User: The target is a DUF2187 domain-containing protein from Enterococcus: MASTYGFKSPQPSSLGERFSIGQEVFFEYNQETQLGIVKNKLNNSAIVKIIKSETEDLIDFTTVISYGDLVEPIM

The starting binder is a nanobody, numbered sequentially along its chain: QVQLVETGGGLVQPGGSLRLSCTASGFTFSDFYMRWVRQAPGKGLEWLSGISEGGSVTTYADSVKGRFTISRDNAKNTLYLQMNSLQPDDTAVYFCAATYYTGTRSFEDLIGKNYWGQGTQVTVSS

Predicted starting complex, target first:
Amino acid sequence: MASTYGFKSPQPSSLGERFSIGQEVFFEYNQETQLGIVKNKLNNSAIVKIIKSETEDLIDFTTVISYGDLVEPIM
Amino acid sequence: QVQLVETGGGLVQPGGSLRLSCTASGFTFSDFYMRWVRQAPGKGLEWLSGISEGGSVTTYADSVKGRFTISRDNAKNTLYLQMNSLQPDDTAVYFCAATYYTGTRSFEDLIGKNYWGQGTQVTVSS
């Protein structure tokens, strides 16, 4: 299994460059930790779709989350 | 020890079909959210599909909806992906992944109980 390398110091281009369209991400939304996917990338944030949630009504909901608030799952 | 093992990959012509399997051991399979993720050459990881712990809720990425079907058999500790109408752009390493998502959750808990298989190669070539 490949390991994830360490993160660089935060910079605007580095934060956005870490994420790919279709990539899974964890983030806080509606006072819960959600698992979602990146649908699109904006300058400082991503448009994300929730794919797994403790609140089932949130599945498939789309929202905008700052790159600094997204966490990559470790592989 | 936790193990996820993908099988069923191979070489297929455009328009063909493959069925991938992922056999789990070392954890209570029915407690885990399962999903398929692929990585095409030179690209990042792309989530394809997910299935709830009991199998009642399935979700799909737009790129595979209508062509791929996720399923699980909790009695056999096995996750499946039926892939139809395969095209060259589907060429990738396909991974299964498991996340313990039910109950009390923090980022640290979810990250620490997120398991991945070694992947199986699917090549679609004319």
């Amino acid at each position: 299994m490949a390991s994830t390398y360490g993160f660089k110091s935060p910079q605007p281009s580095s934060l956005g460059e870490r994420f790919s369209i279709g990539q899974e991400v964890f983030f806080e939304y509606n006072q819960e930790t959600q698992l979602g996917i990146v649908k699109n990338k904006l300058n400082n944030s991503a448009i994300v779709k929730i794919i797994k949630s403790e609140t089932e009504d949130l599945i498939d909901f789309t929202t905008v989350i700052s790159y600094g608030d997204l966490v990559e799952p470790i592989m | 020890q936790v193990q996820l093992v993908e099988t069923g990959g191979g070489l297929v012509q455009p328009g063909g079909s493959l069925r991938l399997s992922c056999t789990a051991s070392g954890f209570t399979f029915s407690d885990f959210y399962m999903r398929w993720v692929r990585q095409a050459p030179g690209k990042g990881l792309e989530w394809l599909s997910g299935i709830s712990e009991g199998g009642s809720v399935t979700t799909y990425a737009d790129s595979v909806k209508g062509r791929f079907t996720i399923s699980r058999d909790n009695a056999k500790n096995t996750l499946y992906l039926q892939m139809n109408s395969l095209q060259p752009d589907d060429t990738a390493v396909y991974f299964c992944a498991a996340t313990y998502y039910t109950g009390t959750r923090s980022f640290e808990d979810l990250i620490g109980k997120n398991y991945w298989g070694q992947g199986t190669q699917v090549t679609v070539s004319s």

Where does it sit?

Expert: On a site made largely of strands, where the target's hydrophobic Phe26, Leu35 and Val71 lie among charged residues such as Glu24, Glu28 and Lys52. The nanobody uses its framework and all three binding loops, CDR1 to CDR3. Every structure and binding effect here is computed, not measured in a laboratory. Each trial is compared with the best design so far, called the parent sequence.

User: Do Y33S and T102P together weaken or strengthen binding?

Expert: They are predicted to weaken it greatly. In the parent, CDR1's Tyr33 rests against target Leu35 and Lys52, while CDR3's Thr102 only grazes target Glu54. The variant has no reliable placement, and the two effects cannot be separated.

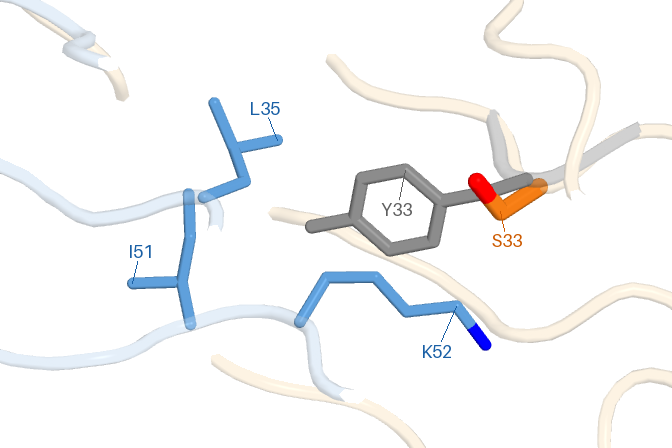
Y33S overlaid on the parent's pose, with the old side chain gray, the new one orange, and target Leu35, Ile51 and Lys52 blue. Only one of the repeated predictions is pictured each time, with dashes for its possible hydrogen bonds; the discussion ignores those that don't recur across predictions.

User: What is Y33I alone likely to do to binding?

Expert: Likely diminish it sharply. No dependable pose emerges. Isoleucine is hydrophobic but short and branched, so it probably cannot replace the ring lying against target Leu35 and Lys52.

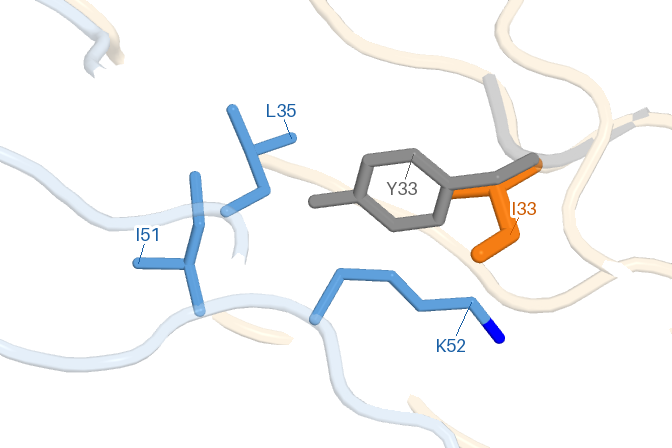
Y33I overlaid on the parent's pose, beside target Leu35, Ile51 and Lys52.

User: Does the variant with G103K and F107N gain or lose affinity?

Expert: It loses much of its predicted affinity. In the parent's CDR3, Gly103 skims target Glu54, and Phe107 nestles against target Phe26, Phe27, Glu28, Thr33 and Val71. The variant cannot be placed with confidence. Polar asparagine plausibly suits that largely hydrophobic patch poorly, though the lysine may contribute.

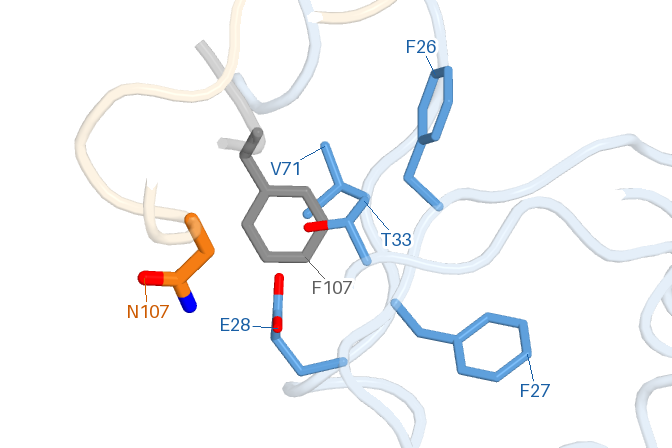
F107N with target Phe26, Phe27, Glu28, Thr33 and Val71.

User: True or false: Y33F with E53R would outperform the parent sequence.

Expert: False, it is expected to underperform badly. Target Lys52 originally touches binder Tyr33 and forms a salt bridge with CDR2's Glu53. Arginine could repel that lysine, but the tyrosine's hydroxyl disappears too, and there is no trustworthy pose to inspect.

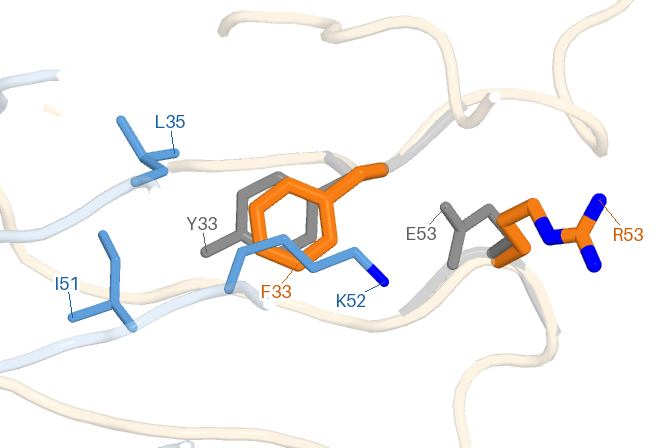
Y33F and E53R overlaid on the parent's pose, near target Leu35, Ile51 and Lys52.

User: Is binding better after R35P and T102I, or not?

Expert: Not. It is predicted to be far worse. Binder Arg35, in CDR1, forms a salt bridge with target Glu24, whereas binder Thr102 is peripheral. The variant finds no convincing pose. Proline removes the charge and may distort the backbone, although this trial does not isolate it.

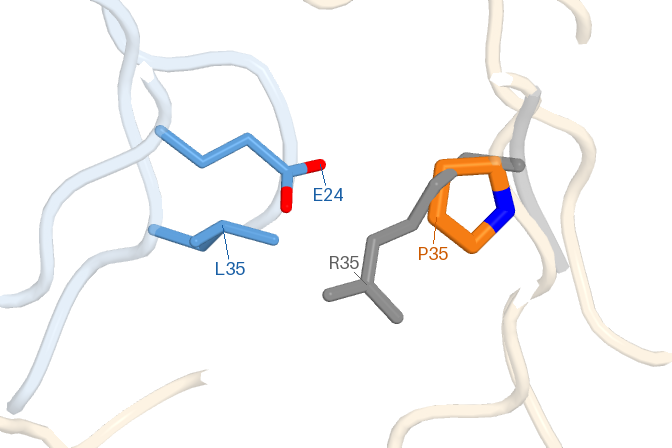
R35P overlaid on the parent's pose, near target Glu24 and Leu35.

User: Does R35N alone weaken or strengthen binding?

Expert: It weakens predicted binding severely, leaving the placement uncertain. Asparagine is short and neutral, so losing the salt bridge to target Glu24 is a likely cause.

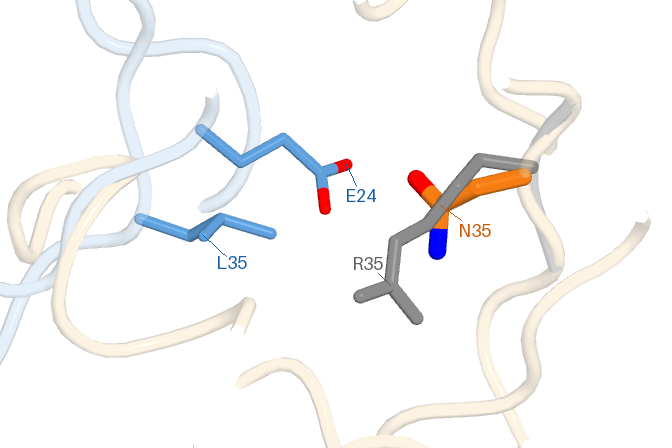
R35N overlaid on the parent's pose, near target Glu24 and Leu35.

User: What are F107I and N114Q likely to do?

Expert: Likely enhance binding greatly, and both enter the parent sequence. Binder Ile107 keeps the packing against target Phe26, Phe27, Glu28 and Val71, giving up Thr33. Further along CDR3, Asn114 only brushes target Pro73 and Ile74, while the longer Gln114 settles against Pro73. A better hydrophobic fit, the added reach, or both could be responsible.

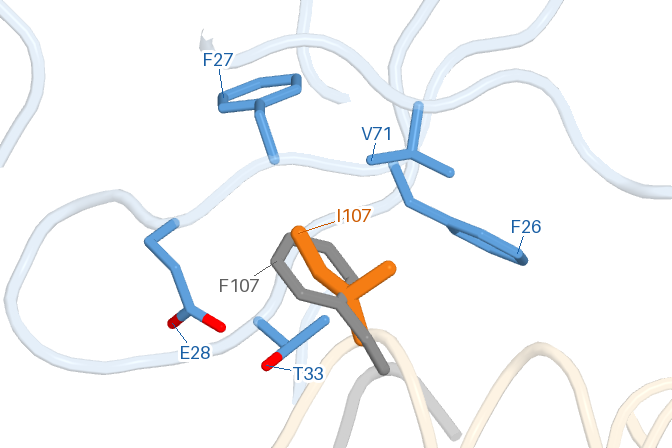
F107I with target Phe26, Phe27, Glu28, Thr33 and Val71.

User: Does adding Y101A and S106P gain or lose affinity?

Expert: It loses heavily in the prediction. CDR3's Tyr101 hydrogen-bonds to the backbone of target Thr33 and Leu35 and lies along Lys52, Ser53 and Glu54; alanine scarcely reaches Glu54. Binder position 106 makes little contact as serine or proline. Binder Glu53 also ends up near the like-charged target Glu54. Losing the large side chain probably hurts, but proline may also constrain the loop.

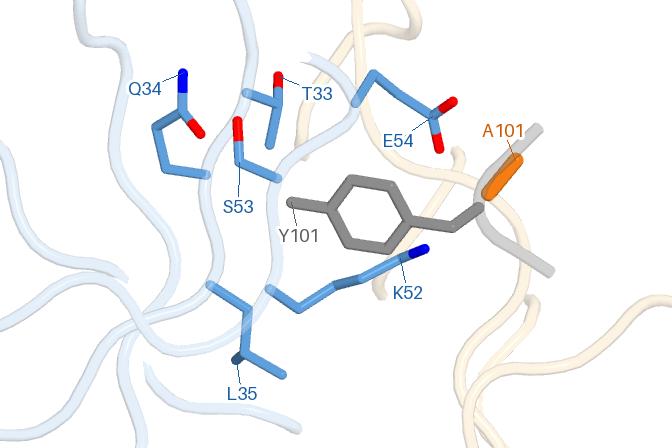
Y101A with target Thr33 to Leu35 and Lys52 to Glu54.

User: True or false: Y101M with I111R would outperform the parent sequence.

Expert: True, it is predicted to bind better, and both replacements carry forward. Binder Met101 gives up tyrosine's hydrogen bonds and fits against target Phe26, Gln34, Leu35 and Lys52. Binder Ile111 touches target Phe26 and Ile74, while Arg111 has no stable partner here. The backbone at binder positions 106 and 107 gains hydrogen bonds to target Thr33 and Glu28, respectively. Flexible methionine may let CDR3 resettle, but neither replacement earns the credit alone.

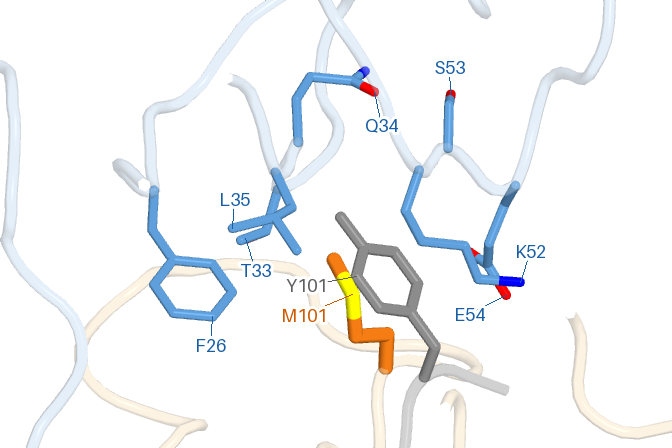
Y101M with target Phe26, Thr33 to Leu35 and Lys52 to Glu54.

User: Is binding better after T99L, or not?

Expert: Better, yes, as modelled, so it joins the parent sequence. In CDR3, Thr99 contacts target Phe26, and leucine extends to Leu35 as well, plausibly covering more hydrophobic surface. Binder Met101 leaves target Phe26, while binder Arg111 now lies against that ring and hydrogen-bonds to the backbone of target Glu72.

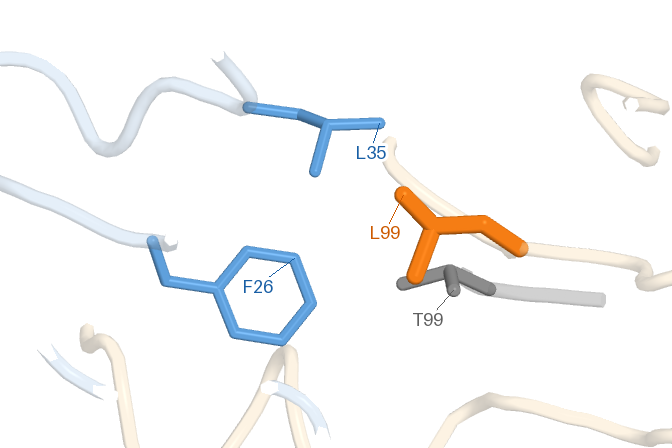
T99L with target Phe26 and Leu35.

User: Do T104S and Q114Y weaken or strengthen binding?

Expert: They weaken computed binding markedly. Binder position 104 is marginal either way. Binder Gln114 now touches target Phe26 and hydrogen-bonds to the Pro73 backbone; tyrosine contacts both but bonds to target Glu24 instead. Binder Leu99 and Met101 lose some packing, suggesting that the larger ring may displace the loop, though serine could play a part.

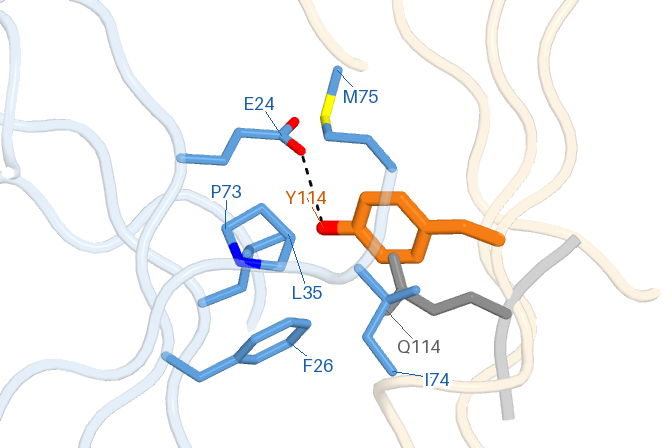
Q114Y with target Glu24, Phe26, Leu35 and Pro73 to Met75.

User: What are S52R and L99F likely to do?

Expert: Likely diminish binding a great deal. CDR2's Ser52 hardly meets target Lys52, whereas arginine forms a salt bridge with target Glu56. Binder Phe99 keeps leucine's partners and adds target Pro73. However, binder Met101 loses target Gln34 and Ser53, and binder Arg111 loses target Phe26. The added bulk at either position may disturb its neighbours.

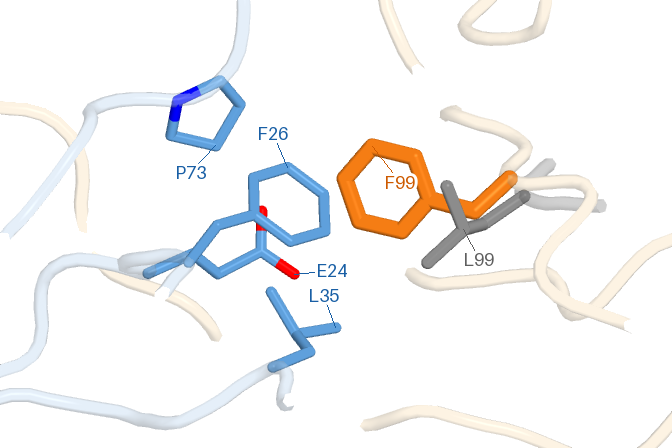
L99F with target Glu24, Phe26, Leu35 and Pro73.

User: Does the variant with R111F and Q114Y gain or lose affinity?

Expert: It loses, by a wide predicted margin. Binder Arg111 contacts target Phe26, Val71 and Pro73 and bonds to the Glu72 backbone; phenylalanine meets only target Ile74. Binder Tyr114 again trades the bond to target Pro73 for one to Glu24. In the framework, Trp47 loses its backbone hydrogen bond to target Gly22, and Asp62 its salt bridge to target Lys39. Both variants containing Q114Y fare poorly, but neither isolates it.

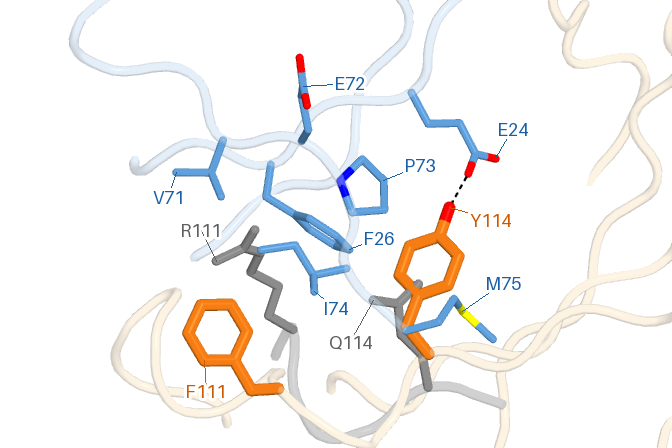
R111F and Q114Y with target Glu24, Phe26 and Val71 to Met75.

User: True or false: R35N with I107E would outperform the parent sequence.

Expert: False, it is expected to fall far short, and its pose is unresolved. R35N, already damaging alone, removes the charge that pairs with target Glu24. Binder Glu107 would bring a negative charge to the hydrophobic patch beside target Glu28, possibly adding to the harm.

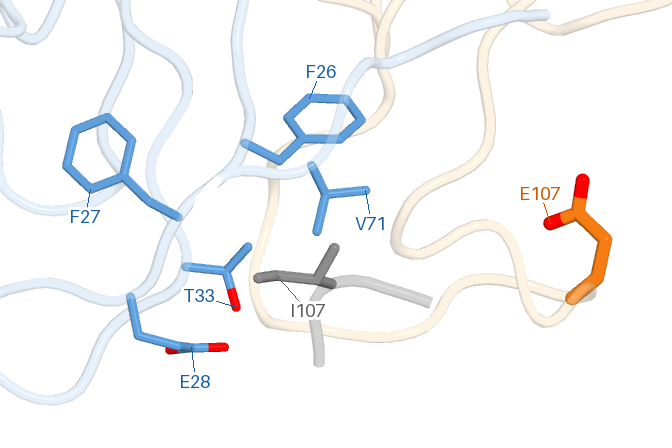
I107E overlaid on the parent's pose, near target Phe26, Phe27, Glu28, Thr33 and Val71.

User: Is binding better after T102F, or not?

Expert: Not better; predicted binding is about the same, and the parent sequence keeps threonine. Either side chain merely grazes target Glu54, so the ring apparently finds little to hold.

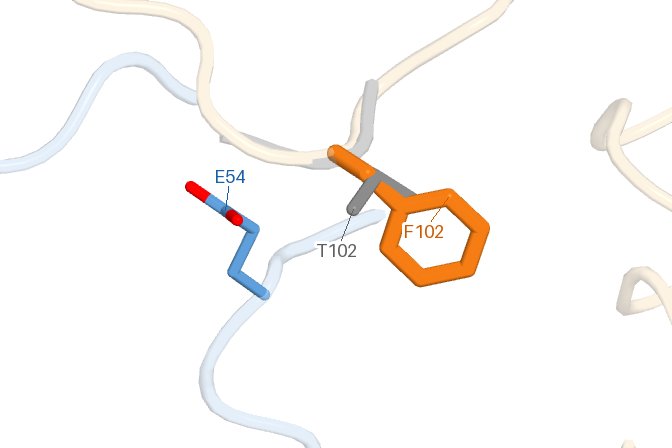
T102F with target Glu54.

User: Does Y33F alone weaken or strengthen binding?

Expert: It weakens modelled binding greatly. Binder Phe33 still lies against target Leu35 and Lys52, so its own contacts do not explain the drop. Elsewhere, binder Met101 loses target Ser53, and binder Arg111 loses target Phe26 and Glu72. The hydroxyl may support CDR3 indirectly.

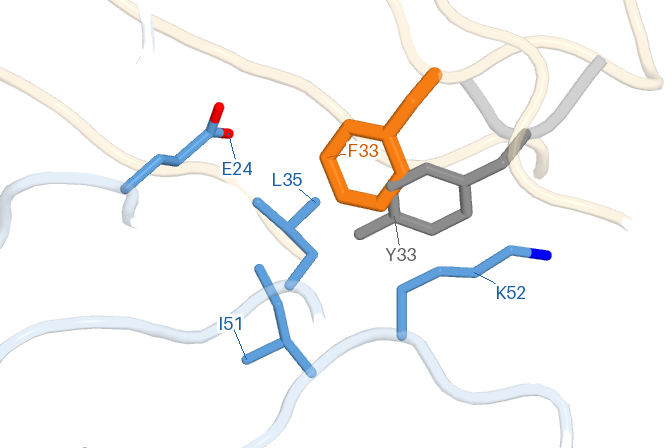
Y33F with target Glu24, Leu35, Ile51 and Lys52.

User: What are R35K and S106R likely to do?

Expert: Likely diminish binding substantially. Binder Lys35 preserves the salt bridge to target Glu24, while binder Arg106 loses serine's faint contact with target Glu28 and Thr33. Despite new contacts elsewhere, binder Trp47 loses its bond to target Gly22, and binder Leu99 leaves target Leu35. Either replacement might cause this shift.

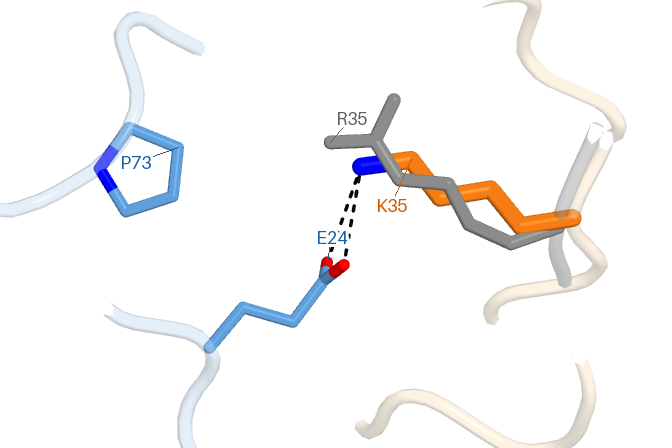
R35K with target Glu24 and Pro73.

User: Which design is best overall?

Expert: The one carrying T99L, Y101M, F107I, I111R and N114Q, which has a confidently modelled interface and is predicted to bind far better than the start: QVQLVETGGGLVQPGGSLRLSCTASGFTFSDFYMRWVRQAPGKGLEWLSGISEGGSVTTYADSVKGRFTISRDNAKNTLYLQMNSLQPDDTAVYFCAALYMTGTRSIEDLRGKQYWGQGTQVTVSS

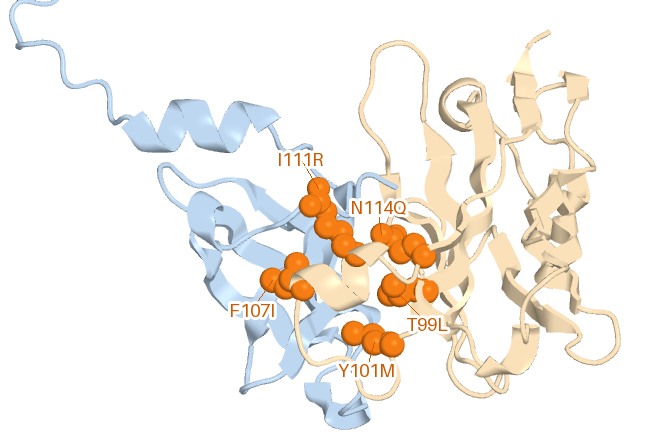
The final complex, with the target pale blue, the binder pale orange and side chains that differ from the start as orange spheres.

User: What does this target want from a binder?

Expert: The predictions favor medium-sized, nonaromatic hydrophobic side chains in CDR3: Leu99 against target Phe26 and Leu35, Met101 along target Gln34 and Lys52, and Ile107 beside target Phe26, Phe27 and Val71. They also favor the binder's long, polar Arg111 and Gln114, which touch target Phe26 and hydrogen-bond to the target backbone. Of these, only Leu99 shows its benefit in isolation.

Outside CDR3, the favored binder keeps Tyr33 with its hydroxyl, the Trp47 framework contact, and salt bridges from Arg35, Glu53 and Asp62 to target Glu24, Lys52 and Lys39, respectively.

The predictions argue against replacing binder Tyr33 or neutralizing Arg35. Less directly, paired replacements argue against polar residues at binder position 107, alanine at 101, charge reversal at 53, and aromatic rings at 99, 111 or 114.